Mutating a minibinder against a DUF3842 family protein

The target is a DUF3842 family protein from Eubacteriales.

Target sequence: MSKKLICVIDGQGGGIGSRLLGVMPPEIKEQHEVIAVGTNVNATSSMLRAGARKGATGDNALIYNCERADFILGPIGMIVGNGLMGEVSYTVASHISGSRAQKILIPSNSCHVVMAGVEQKPMEAYIQDAISILRKALDSTNE

Starting binder sequence: SLDPDGRIPVNVRVEAFGPDGELLRSLEVLNVVESEEEAAAERERSLEFAASVLREMGFEPTRVTAN

The predicted pose of the binder on its target:
């Protein structure tokens, strides 16, 4: 029953991060540390309103928390240099992608990334898939 | 590599309590700065930000804890 650090990261208006937090089961937030980290205050505010109880903003916060995280959830553009219309610096992207955390990422049209073999789905279906992956990963880390 | 000496976490928690002393809502804002001067300014910004978000959610902050 090891407590994990789960970072939900986002930029722009925080839409994907907020949907992830809104779907996330309350027991995950009770059993683990969940922190919402935005590239900007609007993203962080949106995620706090959507159910995150802990938030942080900015490049230093992204680097600090993602280096410590066990799981990182958010749009795939967060690991792409100049992702999210340039909001994601090369430095931030490299630290997030280089983290030892398991990255559970949502496909997004704003980052010029297409993954072969990935089924086209409504955004909400991707959100549900990501939370299902997280739940399964948290259950398996109890060995 | 992680370097906690090069970055200073600043943590502010704002809480709203009801008339019977029950906790209604809590928000915590954590940001990272690179100097003690920045930490003081960040503490003030984080308090104002967290309180603003709590009020938007319909709760009046009644207690603040900061590091």
């Amino acid at each position: 029953m090891s407590k994990k650090l789960i970072c939900v990261i986002d930029g722009q208006g925080g839409g994907i991060g907020s949907r992830l937090l809104g779907v996330m089961p309350p027991e995950i937030k009770e059993q683990h540390e969940v922190i919402a980290v935005g590239t900007n205050v609007n993203a962080t505010s949106s995620m706090l309103r959507a159910g995150a109880r802990k938030g942080a903003t900015g490049d230093n916060a992204l680097i600090y928390n993602c280096e410590r995280a066990d799981f990182i959830l958010g749009p795939i553009g967060m690991i792409v240099g100049n992702g999210l219309m340039g909001e994601v610096s090369y430095t931030v992207a490299s630290h997030i992608s280089g983290s030892r955390a398991q990255k559970i990422l949502i496909p997004s049209n704003s980052c010029h990334v297409v993954m072969a073999g990935v089924e086209q789905k409504p955004m909400e279906a991707y959100i549900q898939d990501a939370i299902s992956i997280l739940r399964k990963a948290l259950d398996s880390t109890n060995e | 590599s992680l370097d906690p000496d090069g970055r200073i976490p600043v943590n502010v928690r704002v809480e709203a309590f009801g008339p019977d002393g029950e906790l209604l809502r809590s928000l915590e804002v954590l940001n990272v700065v690179e100097s003690e001067e920045e930490a003081a300014a960040e503490r003030e910004r984080s308090l104002e930000f967290a309180a603003s978000v709590l009020r938007e959610m319909g709760f009046e902050p009644t207690r603040v804890t900061a590091n």

Every structure and binding outcome here is predicted by computation, not measured.

In what direction, if any, does the binder mutation F49->H move predicted binding?

Result: It stays about level, so the starting design remains the incumbent. In the binder's helix, F49 lies against target T44, S45 and L48. Histidine keeps T44, reaches V41 and hydrogen-bonds to S45, but leaves L48. The polar gain may offset the lost hydrophobic contact, though binder R7 and P9 also lose contacts.

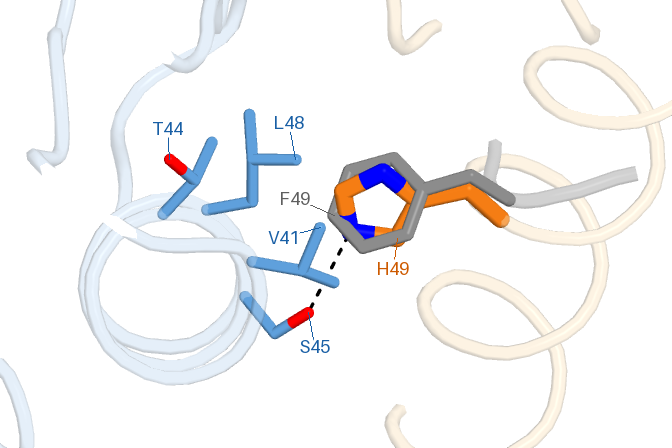
Binder F49->H beside target V41, T44, S45 and L48, with the old side chain gray, the new one orange and target residues blue. Only one of the repeated predictions is pictured each time, with dashes for its possible hydrogen bonds; the discussion ignores those that don't recur across predictions.

Is S35->T together with E48->A bad news for predicted binding?

Result: No, it rises greatly, and this variant becomes the incumbent. Neither binder position, 35 in a loop or 48 in the helix, touches the target steadily before or after. Binder F49 now reaches target V41. Alanine may steady the helix, but neither mutation can be credited alone.

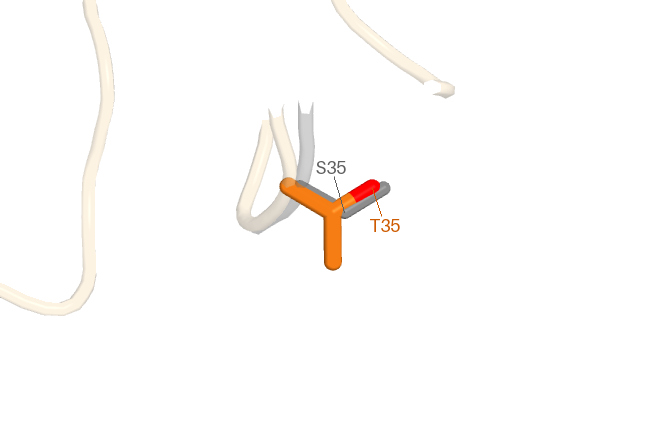
Binder S35->T, with no target residue close enough to draw.

Does L30->F with F49->H raise, lower or preserve predicted binding?

Result: It lowers it sharply. In a binder loop, F30 keeps the backbone hydrogen bond to target G55 but trades target I35 and K54 for A56 and Y64. H49 again gives up target L48, and binder P9 slips off target Y64. Crowding by the new ring and a less hydrophobic helix could both contribute.

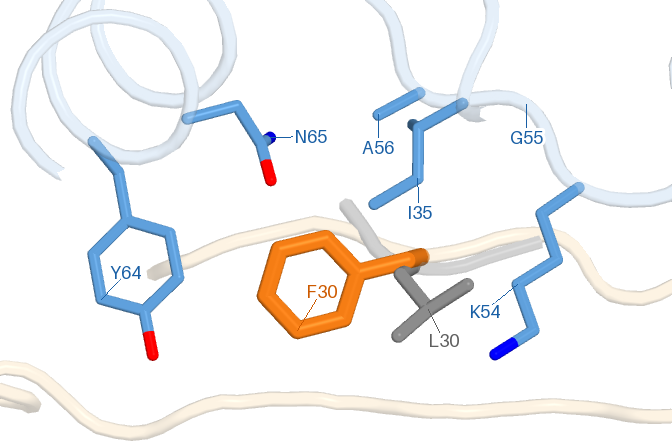
Binder L30->F near target I35, K54, G55, A56, Y64 and N65.

Is F17->V a predicted upgrade over the incumbent?

Result: No, it is a large downgrade. Neither side chain at this position in the binder's first strand has a steady target contact. Yet binder V32 loses target A61 and binder F49 loses target V41, so the larger ring may support the fold that positions them.

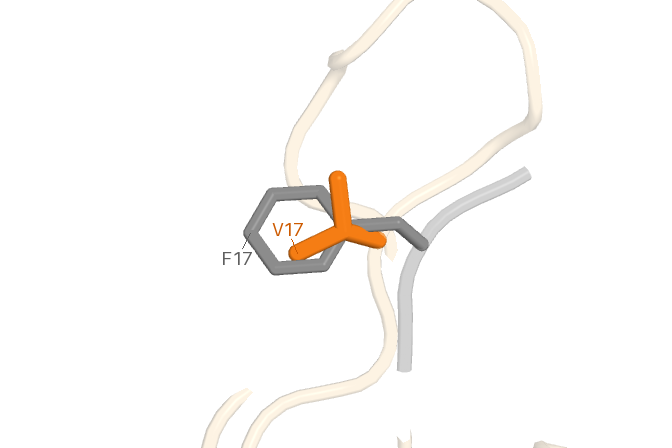
Binder F17->V, with no target residue in drawing range.

Which way, if at all, does L30->N with E56->A move predicted binding?

Result: Steeply downward, with no reliable bound arrangement. Binder L30 had rested on target I35 and K54, and E56, in the binder's helix, had formed a salt bridge with target R49. Asparagine is polar and alanine cannot pair with a charge, but their effects are not separable here.

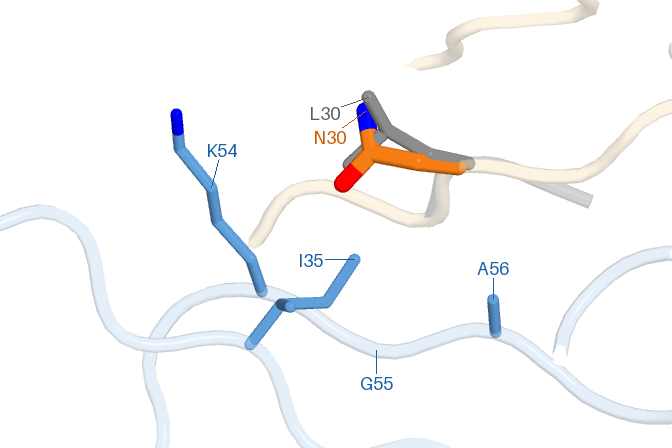
Binder L30->N near target I35, K54, G55 and A56.

Is N11->D bad news for predicted binding?

Result: No, it improves, and D11 joins the incumbent. This binder loop position makes no lasting target contact in either form. Binder E28 gains a salt bridge with target K54, but the contacts do not show how D11 helps.

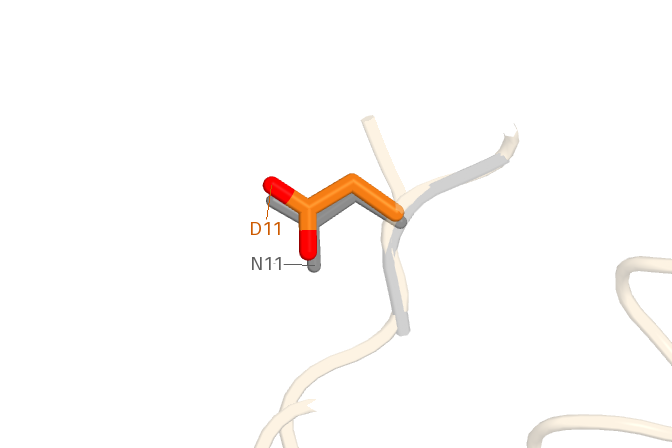
Binder N11->D, with no target residue near enough to show.

Does E34->R raise, lower or preserve predicted binding?

Result: It lowers it. In a binder loop, E34 sits against target N60, whereas arginine only grazes it. The longer, positively charged side chain presumably fits this spot less well.

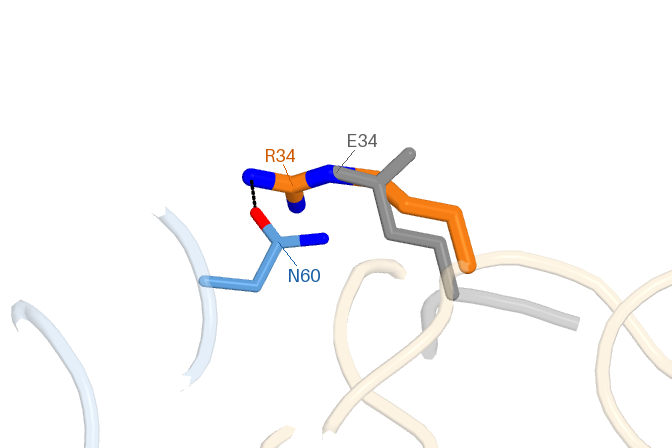
Binder E34->R beside target N60.

Is F49->H a predicted upgrade on the present incumbent?

Result: No, it is a large downgrade, and the model finds no convincing placement. Binder F49 had covered target V41, T44, S45 and L48, a patch that plausibly suits a hydrophobic ring. The same mutation was neutral in the starting design, so its cost appears to depend on the surrounding sequence.

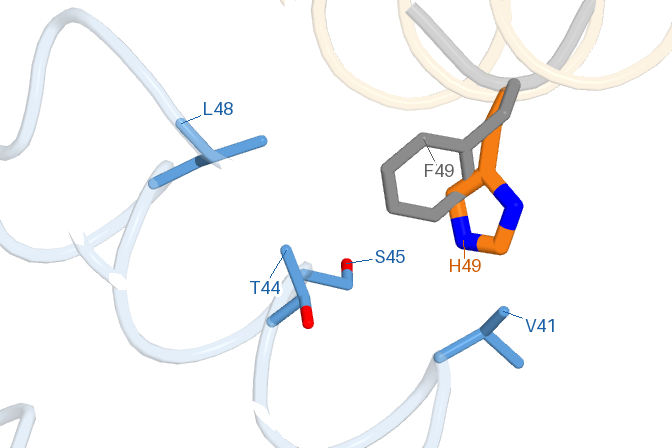
Binder F49->H laid onto the earlier design's pose, near target V41, T44, S45 and L48.

In what direction, if any, does D3->Y shift predicted binding?

Result: Downward. In the binder's opening loop, D3 forms a salt bridge with target R68. Tyrosine leans on target Y64 instead, which apparently does not repay the lost charge pair.

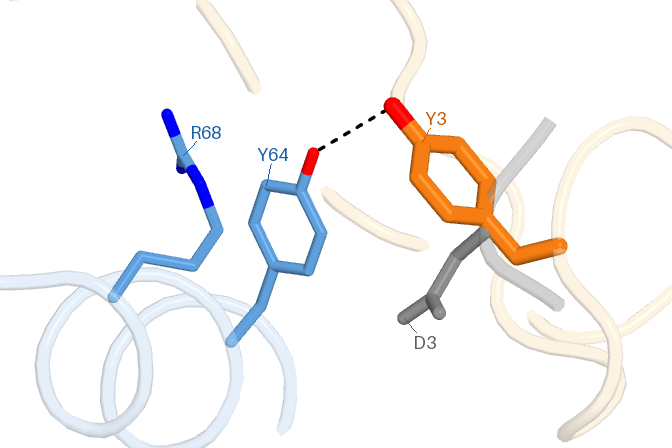
Binder D3->Y near target Y64 and R68.

Is R7->N bad news for predicted binding?

Result: Yes, it suffers badly. Binder R7 extends from the same loop to lie against target Y64, while asparagine makes no steady contact. Arginine's length and flat, charged tip likely suit that aromatic ring.

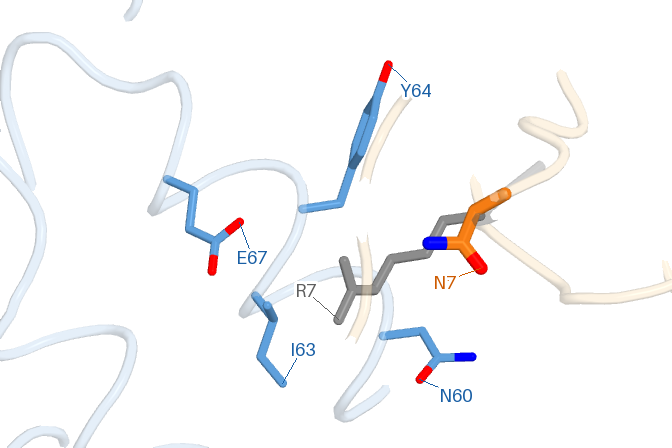
Binder R7->N near target N60, I63, Y64 and E67.

Does E28->L with V32->T raise, lower or preserve predicted binding?

Result: It lowers it greatly, leaving the binder's position uncertain. E28, in the binder's second strand, had made backbone hydrogen bonds with target R53 and G55 and a salt bridge with K54. Binder loop residue V32 had nestled against target N60, A61 and Y64. Either removing the charge or adding a hydroxyl to that snug site could be responsible.

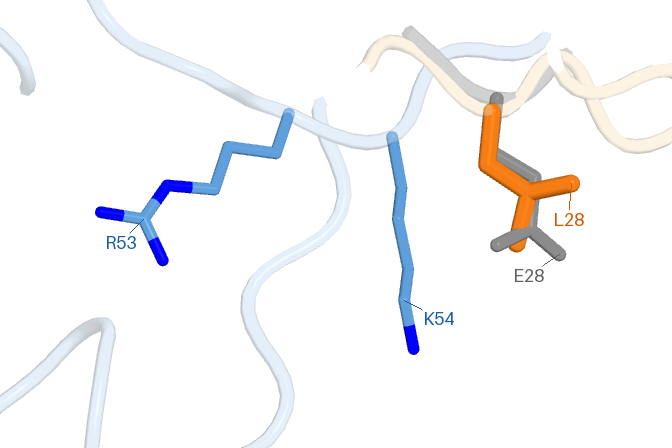
Binder E28->L beside target R53 and K54.

Is N31->Y a predicted upgrade over the incumbent?

Result: No, it is a downgrade. This binder loop residue keeps its hydrogen bond to the backbone of target T57, and the ring adds contact with target A56, T57 and A61. Other contacts rearrange: binder P9 leaves target Y64, and binder E28 loses its salt bridge. The bulk may be nudging the binder out of place.

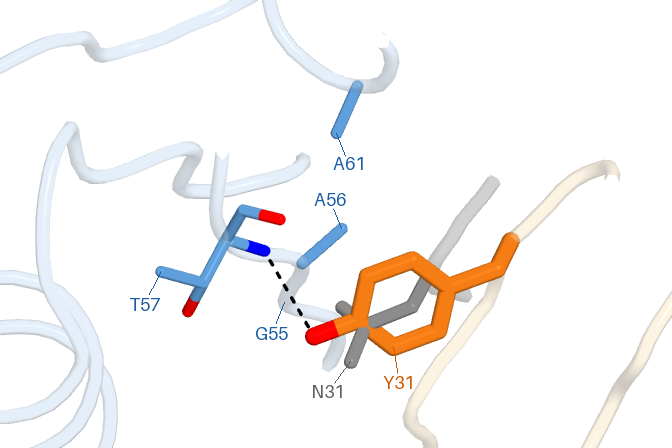
Binder N31->Y near target G55, A56, T57 and A61.

Where, if anywhere, does E56->I take predicted binding?

Result: Far downward, with no dependable model of the complex. Isoleucine cannot replace binder E56's salt bridge to target R49, and its branched shape is less suited to a helix. The earlier variant with alanine here also fell, consistent with the charge mattering.

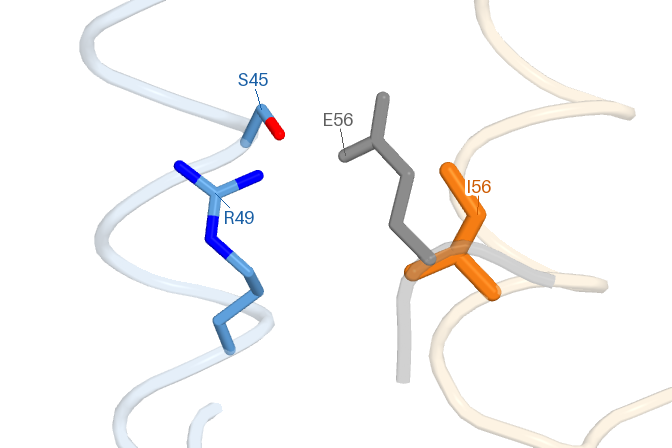
Binder E56->I near target S45 and R49.

Is L30->A bad news for predicted binding?

Result: No, it rises, and A30 enters the incumbent. The binder loses its contact with target I35 but keeps the backbone hydrogen bond to target G55. A small side chain may let the two backbones settle together more easily. The earlier F30 and N30 variants fit that idea, though each carried a second mutation.

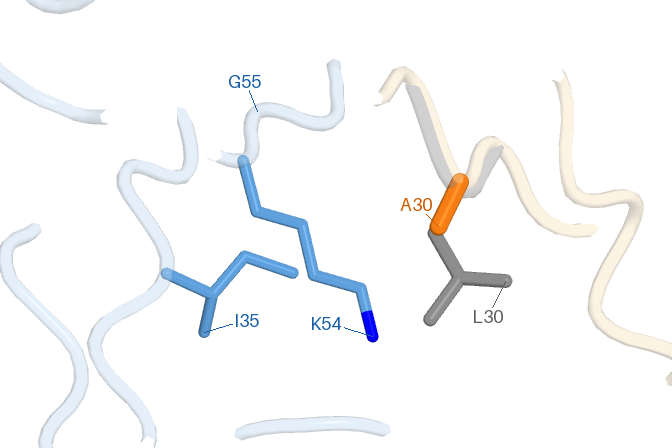
Binder L30->A near target I35, K54 and G55.

With A30 in place, does N31->Y raise, lower or preserve predicted binding?

Result: It lowers it. Tyrosine again touches target A56 and A61 and bonds to the backbone of T57, but binder R7 comes away from target N60 and I63. Once more, the ring seems to gain local contact at a cost elsewhere.

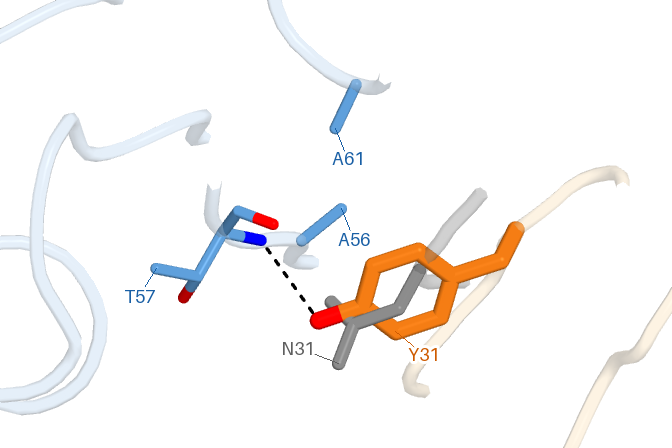
Binder N31->Y beside target A56, T57 and A61.

Is D5->A with E34->L a predicted upgrade over the incumbent?

Result: No, it is a sideways move and is not kept. Both are binder loop positions. Alanine removes a negative charge close to target E67, and leucine touches target N60 as glutamate did, but binder R7 loses its hold on N60. Relieved repulsion and lost contact may cancel.

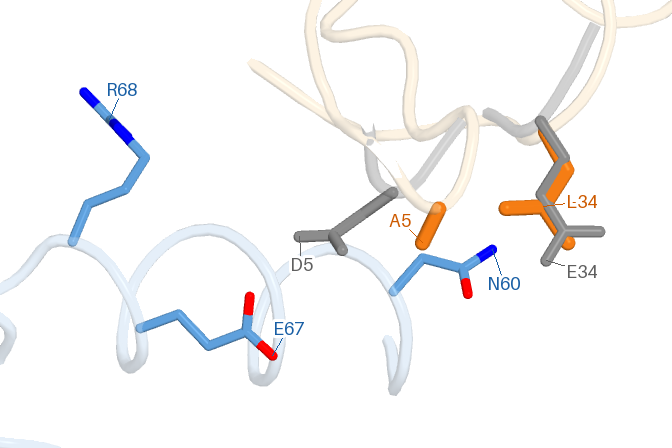
Binder E34->L and D5->A near target N60, E67 and R68.

In what direction, if any, does E28->D move predicted binding?

Result: It stays about the same, and the incumbent stands. The shorter binder side chain loses the salt bridge to target K54 but still touches it, and the backbone bonds to target R53 and G55 persist. The backbone pairing probably matters more than that bridge.

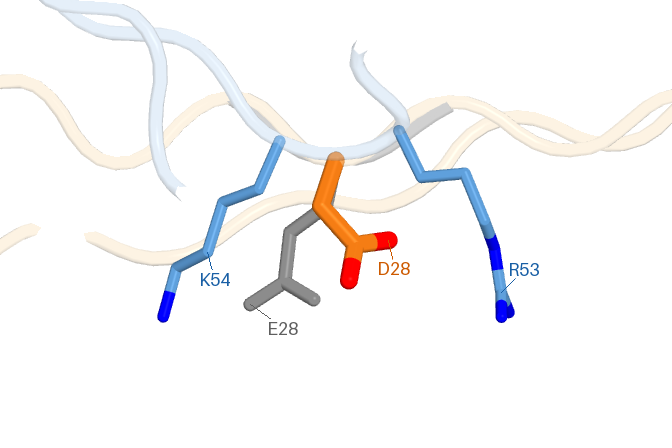
Binder E28->D beside target R53 and K54.

The best design overall carries N11->D, L30->A, S35->T and E48->A, and is predicted to bind far better than the start, with a confidently modelled interface.

Final binder sequence: SLDPDGRIPVDVRVEAFGPDGELLRSLEVANVVETEEEAAAERERSLAFAASVLREMGFEPTRVTAN

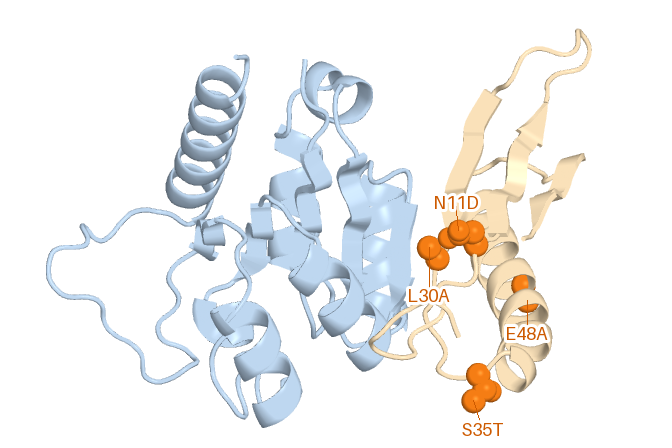
The final complex, with the target pale blue, the binder pale orange and side chains that differ from the start as orange spheres.

The predictions favor a binder that pairs with the target's backbone, through binder 28 and 30 at target R53 and G55, and binder N31 at target T57. Position 28 accepts either acidic residue, 30 does best with alanine, and 31 prefers asparagine to a bulky tyrosine.

On the target helix spanning V41 to R49, they favor phenylalanine at binder 49 and glutamate at binder 56 facing target R49, with binder V53 and M57 supplying untested hydrophobic contacts. Around target N60, A61 and Y64, the model uses binder R7, P9 and V32, while acidic binder D3 meets target R68.

The modelled outcomes argue against shortening binder R7, removing the acids at 3 or 56, placing arginine at 34 or histidine at 49, and shrinking F17. They also favor keeping binder D11 and the T35 and A48 pair, although none of these touches the target steadily.